Student: What surface does this nanobody cover on its target, a HIT domain-containing protein from the Terrabacteria group?
The target: MDIFCKIINNEIPSYTIYEDEIVKVFLDVNPNHIGHTLIVPKKHYQDFFDIDEEALHHILKVAKEIAALLKERLNYDGISLCENNGLGQEVKHFHLHLIPKYNNEEKLSLEEVYNKLK
The starting nanobody: QVQLVESGGGLVQAGGSLRLSCAASGFTYDNLIYRWYRQAPGKEREWVAAIMSKGSNTYYADSVKGRFTISRDNAKNTVYLQMNSLKPEDTAVYYCNVATILRGYRELEYWGQGTQVTVSA

A model of the two together, with the target as the first chain:
């Protein structure tokens, strides 16, 4: 039972901005930039090499919708999508990072960011 | 020194109520998660309820939804579990837990000593 499984089951509360039967989408609690978001499948896949293509397709479809929401509400100047495997993967449960970038980044708390996105 | 001290356990008849308290001290982190767990004899410990140290959101295991309420008093650094409509299957040692999520998504947890709740038929 990894930490993302606990977040999915609400044993660890999260700033959840979207959820369906396949994924939970929530703010990273140690964000690189405001709006740093994780898309996490509810079924456990270890990494990019383990995840099946239907789940990956759904995650990428959700990523496009979330990136649009982040642009609308936080007005980023750029966005990075990344998924780490092996070295750099901090939790051995597949998760896609959406990391907004800003020319002039507002100083917002996690709760303030959450309120803008919910 | 981090300290968690539970109180309020005891013997109660089915249908009754108890209020558990957890006095928390010595924490230096800003964003804490307060939780209650329970462990019945011969069973694995299970999560019961959670509340963040900031905001108003509360979370419950399905087995206690509608009967139990978690709350906090930040001025007293105290977390409460109000248990209503108690059933014999709620009989367990109840543990206070405080957690924080460190960089790298590492969970750092602290546990109280536990308080016994016994619900008689």

Tutor: Numbering each chain sequentially, it covers the target's helical I3 and F4, the loop from N10 to Y15, and a patch including D28, V29, N30, L38 and V91. The structures and every effect on binding are computed, from a prediction model's assessment of the interface, and none is measured.

Student: The first candidate swaps a binder residue in CDR3. How does Y105D fare?

Tutor: Predicted affinity falls sharply. The tyrosine rests against target I3, F4, D28, L38 and V91, whereas the variant has no reliable placement. Aspartate probably suits this mostly oily patch poorly, and brings negative charge near D28.

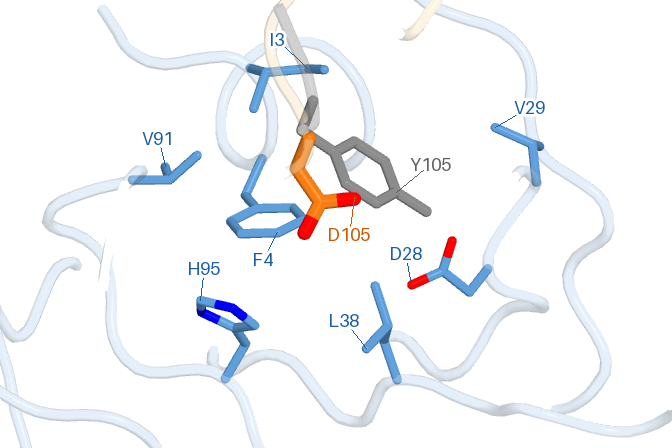
Y105D near target F4, D28, L38 and V91, with the old side chain gray, the new one orange and target residues blue. These views use one predicted model apiece and draw its polar contacts as dashes; the description keeps to bonds found in a majority of the models.

Student: What about R35Y+M52S+Y59N?

Tutor: It is strongly disfavored by the calculation, and no dependable complex emerges. Originally, binder R35 hydrogen-bonds to the target's E11 backbone, M52 touches P13 and Y15, and Y59 lies against N10 and P13. All hold the same loop, but their effects cannot be separated.

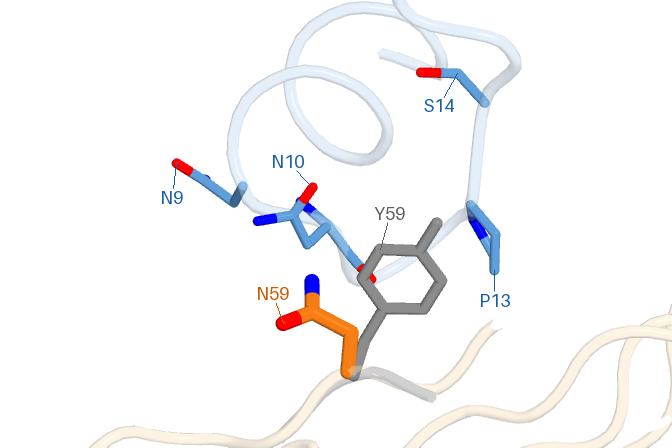
Y59N, laid onto the earlier design's pose, with target N10, P13 and S14.

Student: And L102F, in CDR3?

Tutor: It scores far below the start. Leucine and phenylalanine both merely graze target N30, so the contacts don't explain the drop.

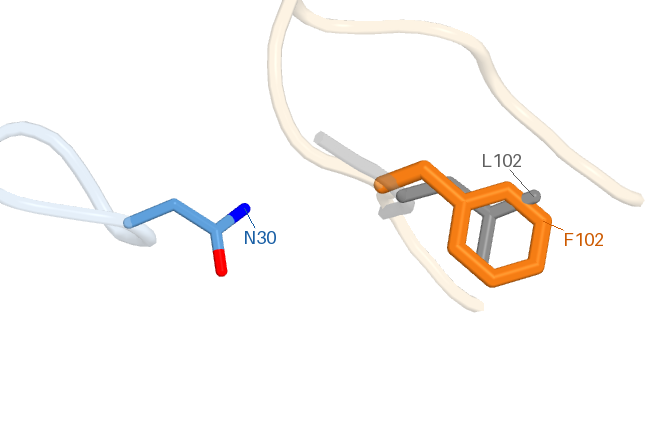
L102F beside target N30.

Student: How does Y59F+Y105H+E107Y do?

Tutor: Predicted binding is reduced. Binder F59 still touches target N10 and P13. H105 hydrogen-bonds to target D28 but lets go of I3, while Y107 replaces a salt bridge to target K6 with packing against I3 and K6. The new contacts may not repay the lost ones, though no swap is isolated.

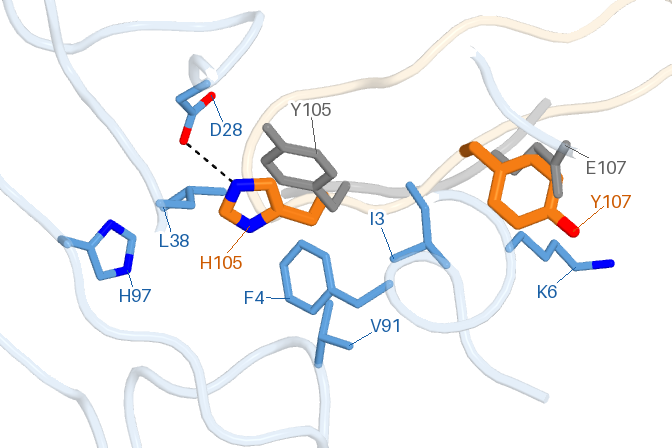
Y105H+E107Y with target I3, F4, K6, D28 and V91.

Student: What happens with G55N+R103Y+Y105S?

Tutor: The combination is predicted to be very damaging, and its position on the target is uncertain. Beforehand, binder G55 only skims target E111, R103 leans on N30, and Y105 covers the oily patch. Shrinking that ring to serine is a plausible cause, but the other swaps may contribute.

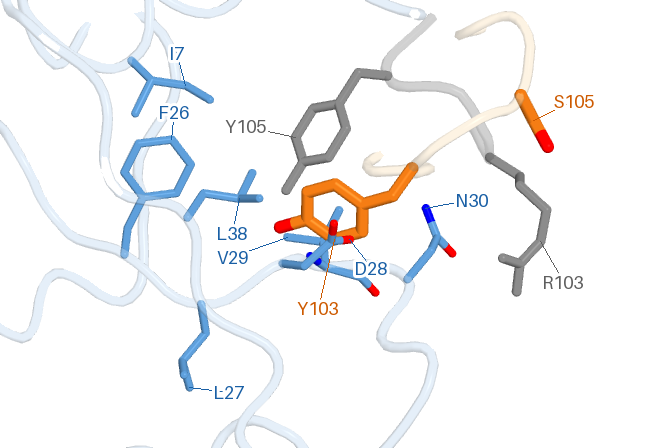
R103Y+Y105S, laid onto the earlier design's pose, with target D28, V29, N30 and L38.

Student: What does G104T do?

Tutor: Predicted affinity rises, making this the best design so far. Either residue only brushes target E90, but the backbones of binder I101 and L102 now hydrogen-bond to target N30, and binder M52 reaches S14. Threonine is less flexible than glycine and may steady CDR3, although binder Y105 loses target F4 and L38.

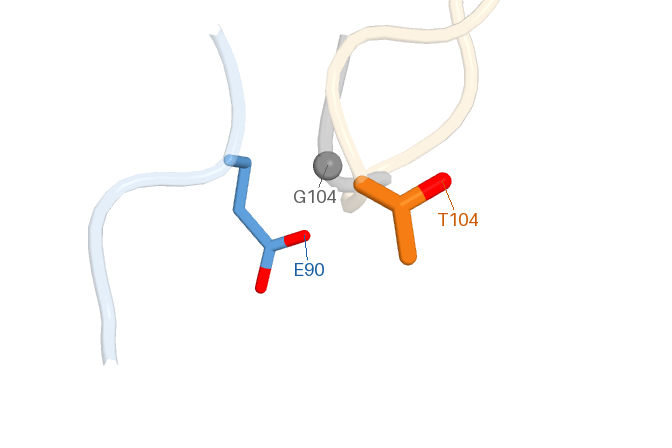
G104T beside target E90.

Student: Keeping that threonine, what about R103S?

Tutor: It scores far below the best design so far. The arginine lies along target N30 and hydrogen-bonds to its backbone; serine hardly reaches it. The binder's A50 also loses target P13, and M52 loses S14 and Y15, suggesting that the long side chain helps seat the whole nanobody.

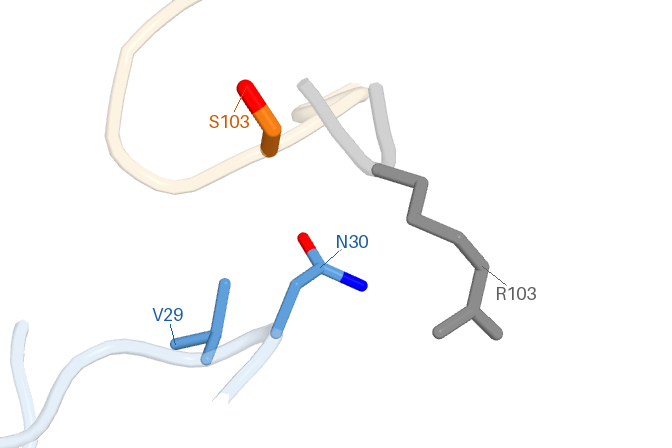
R103S with target V29 and N30, the old binder laid onto the new pose.

Student: And T104I?

Tutor: Predicted binding is greatly reduced. Contact with target E90 stays marginal, but the backbone bonds from binder I101 and L102 to target N30 vanish, as does the binder's contact with S14. Both side chains branch near the backbone, so stiffness alone seems insufficient; threonine's smaller size or hydroxyl may matter.

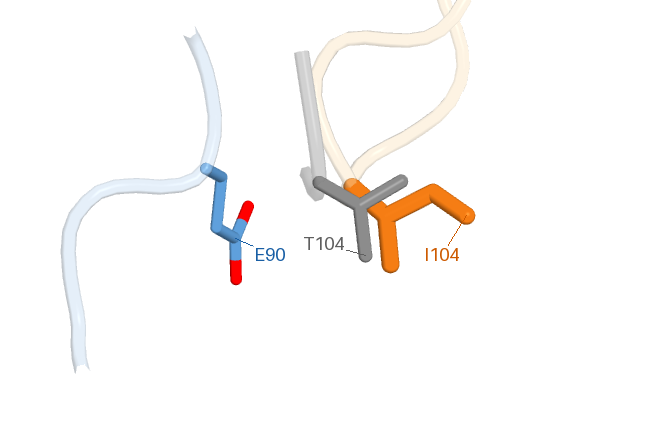
T104I beside target E90.

Student: How does N31R+Y105W+E107I compare?

Tutor: The calculation favors it, and it becomes the best design so far. In CDR1, N31 scarcely meets target L110, while R31 contacts it, hydrogen-bonds to Y15 and forms a salt bridge with E111. W105 gives up tyrosine's hydrogen bond to target D28 but spreads onto I3, F4, V29 and L38, a natural setting for a broad ring. I107 keeps target I12 and loses the K6 salt bridge. This candidate alone cannot divide the credit.

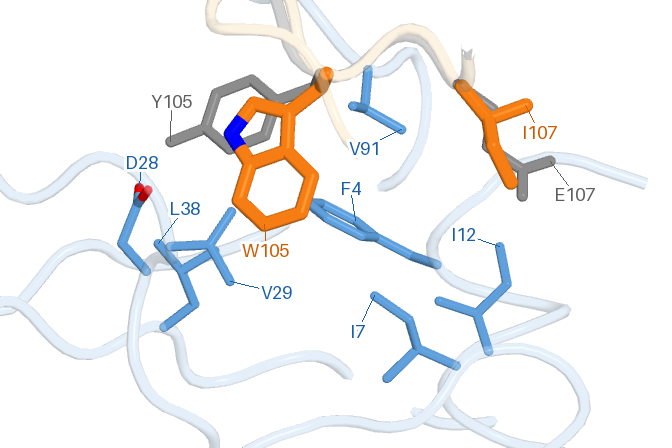
Y105W+E107I with target F4, I12, D28, V29, L38 and V91.

Student: From there, what about R35L+K54R+I101T?

Tutor: Predicted affinity falls steeply, with no trustworthy pose. Before the swaps, binder R35 forms a salt bridge with target E11, K54 touches E111, and I101 nestles against I3 and V29. Removing a charge partner and making an oily contact polar could both hurt.

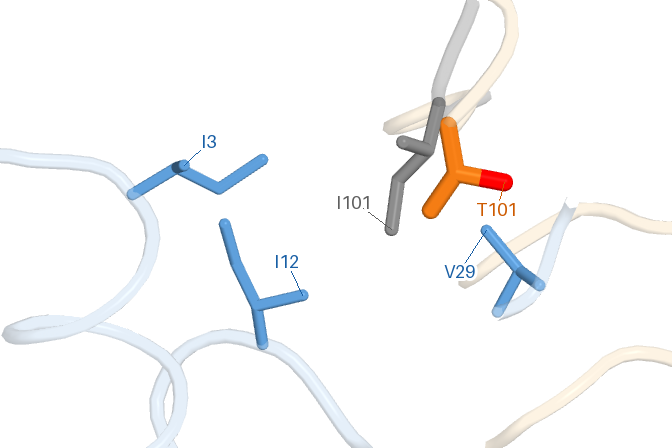
I101T, laid onto the earlier design's pose, with target I3, I12 and V29.

Student: And Y59L+L102T+I107V?

Tutor: That is heavily disfavored by the calculation. Binder L59 still meets target N10 and P13, but T102 loses the backbone bond to N30, and V107 shifts from I12 to I3. Target E11 also loses its salt bridge to binder R35 and hydrogen bond to Y37, so the cost may extend beyond the swapped positions.

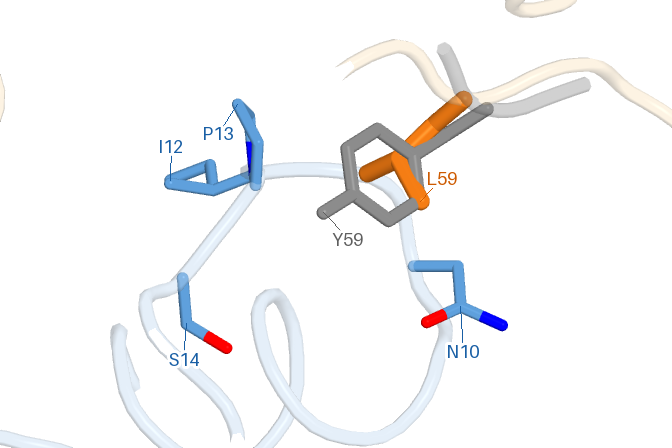
Y59L with target N10, I12, P13 and S14.

Student: What if W105Y restores the tyrosine?

Tutor: Predicted binding is reduced. Tyrosine regains the hydrogen bond to target D28 and touches N30 and E90, but abandons I3, F4, V29 and L38. This isolates tryptophan's contribution and suggests that covering the hydrophobic patch is worth more than that bond.

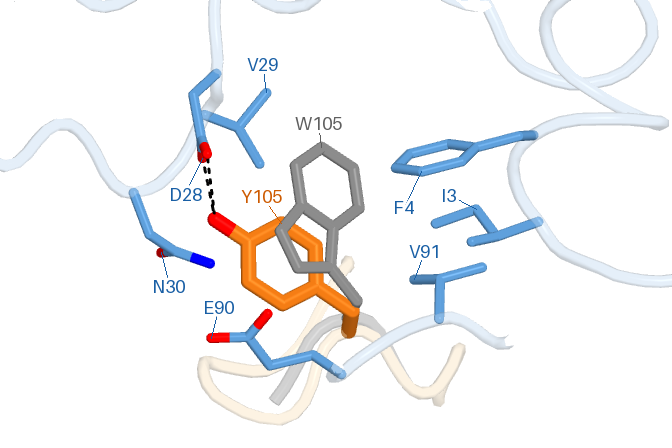
W105Y with target I3, F4, D28, V29, N30 and E90.

Student: What does G55E do in CDR2?

Tutor: It is predicted to be advantageous and is carried forward as the best design so far. Glycine makes no lasting contact, whereas glutamate lies against target Y15 and Y114. Binder W105 also picks up target I7 and F26, and T104 settles against E90. No salt bridge appears, so added packing is the likelier explanation.

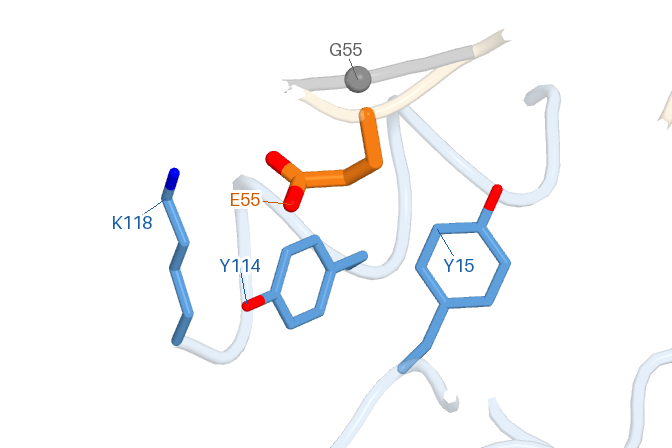
G55E with target Y15, Y114 and K118.

Student: How about R35T?

Tutor: Predicted affinity falls a long way. Arginine engages both the backbone and the acidic side chain of target E11, which threonine hardly reaches. Binder Y37 loses E11 too, and a new bond from framework W47 to that residue's backbone apparently cannot compensate. Length and positive charge both seem useful here.

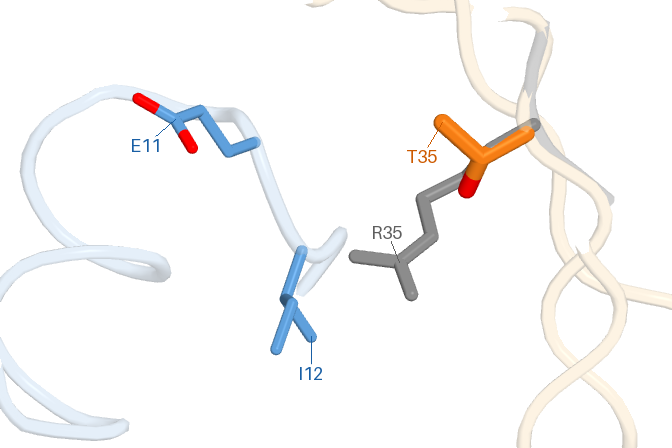
R35T with target E11 and I12.

Student: What happens with Y59I?

Tutor: It scores far below the best design so far, and the model cannot place it with confidence. The tyrosine lies against target N10 and P13. Flat aromatic rings pack well on proline, and branched isoleucine may be a poor substitute.

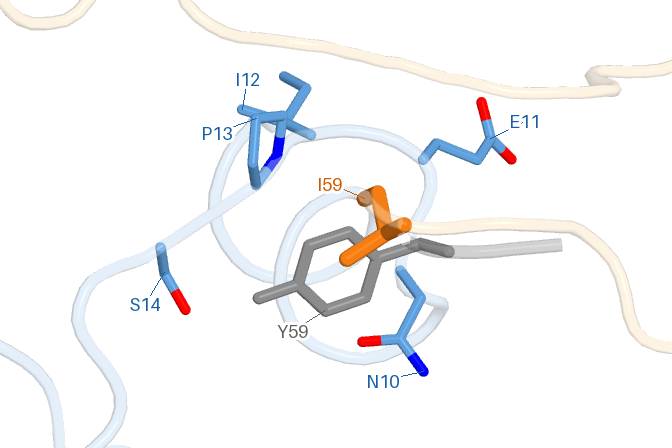
Y59I with the target loop from N10 to S14.

Student: And Y59T?

Tutor: Predicted binding is reduced, though less severely. Threonine retains target N10 and P13 and hydrogen-bonds to the N10 backbone, which may soften the loss of the ring. Meanwhile, binder R35 loses its bond to the target's E11 backbone, and W105 loses I7.

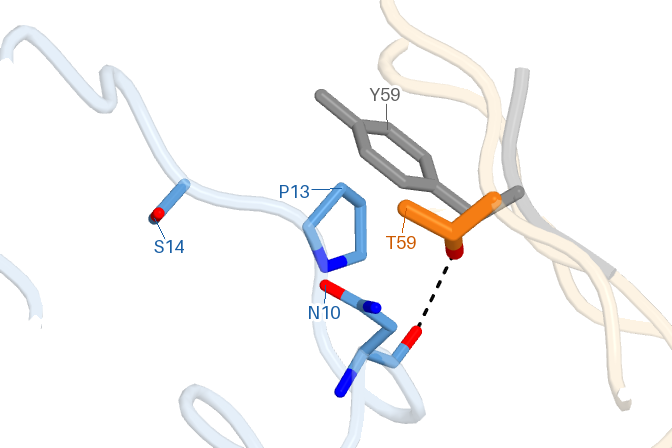
Y59T with target N10, P13 and S14.

Student: What about T58G+A99L+T104G?

Tutor: Predicted binding is essentially unchanged, so these swaps are not kept. Binder position 58 makes no steady contact either way, L99 gains target I12 as I107 moves to I3, and G104 loosens contact with E90. Leucine might offset the loss of threonine, or threonine may matter less in this design.

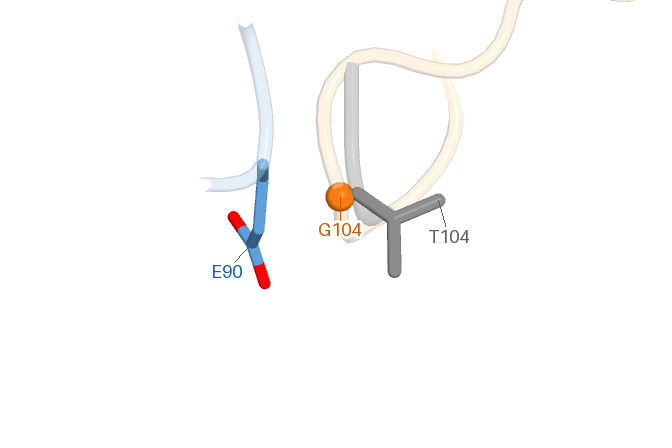
T104G beside target E90.

Student: How does I101Y+L102I+R103L fare?

Tutor: It is disfavored by the calculation. Binder Y101 keeps target V29, trades I3 for I7 and I12, and hydrogen-bonds to the P13 backbone. However, I102 and L103 retain only glancing contact with target N30, and W105 loses I3 and F4. Despite new bonds from T104 to target D28 and V29, the rearranged CDR3 seems to fit less well.

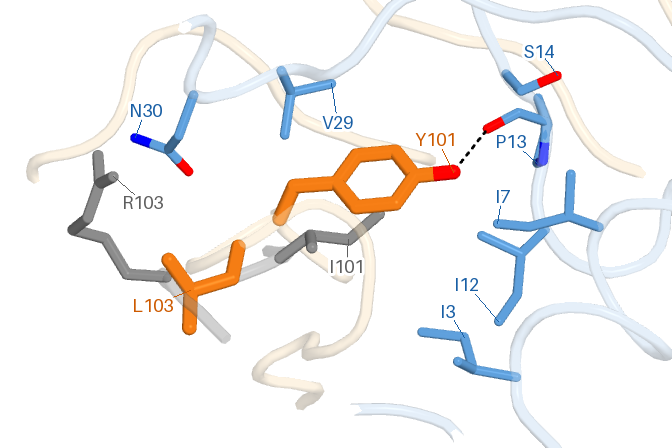
I101Y+R103L with target I3, I7, I12, P13, V29 and N30.

Student: Which design comes out best overall?

Tutor: The one carrying N31R+G55E+G104T+Y105W+E107I, which scores far above the start and has a confidently predicted interface.
Its sequence: QVQLVESGGGLVQAGGSLRLSCAASGFTYDRLIYRWYRQAPGKEREWVAAIMSKESNTYYADSVKGRFTISRDNAKNTVYLQMNSLKPEDTAVYYCNVATILRTWRILEYWGQGTQVTVSA

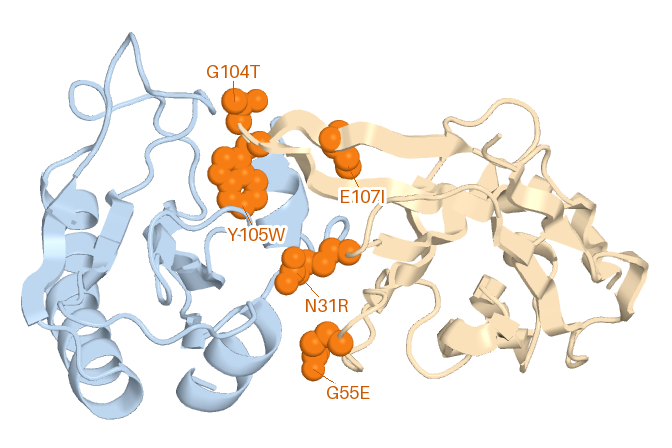
The final complex, with the target pale blue, the binder pale orange and side chains that differ from the start as orange spheres.

Student: So what does this target want from a binder?

Tutor: The predictions favor a broad aromatic side chain at binder 105, with tryptophan covering target I3, F4, I7, F26, V29, L38 and V91. On the neighboring loop, they favor binder R35 and Y37 holding target E11, and tyrosine at 59 against N10 and P13. Near target N30, they favor leucine at binder 102 and arginine at 103. Threonine at 104 beats isoleucine, though its advantage over glycine may depend on context. Glutamate at binder 55 extends the interface to target Y15 and Y114. R31, paired with target E111, and I107, against I12, fit their surroundings, but neither is tested alone.

The calculations argue against aspartate at binder 105, short replacements for the arginines at 35 and 103, phenylalanine at 102, and losing the ring at 59. They also caution against trading broad packing for a hydrogen bond, or assuming that a residue with little target contact is free to change.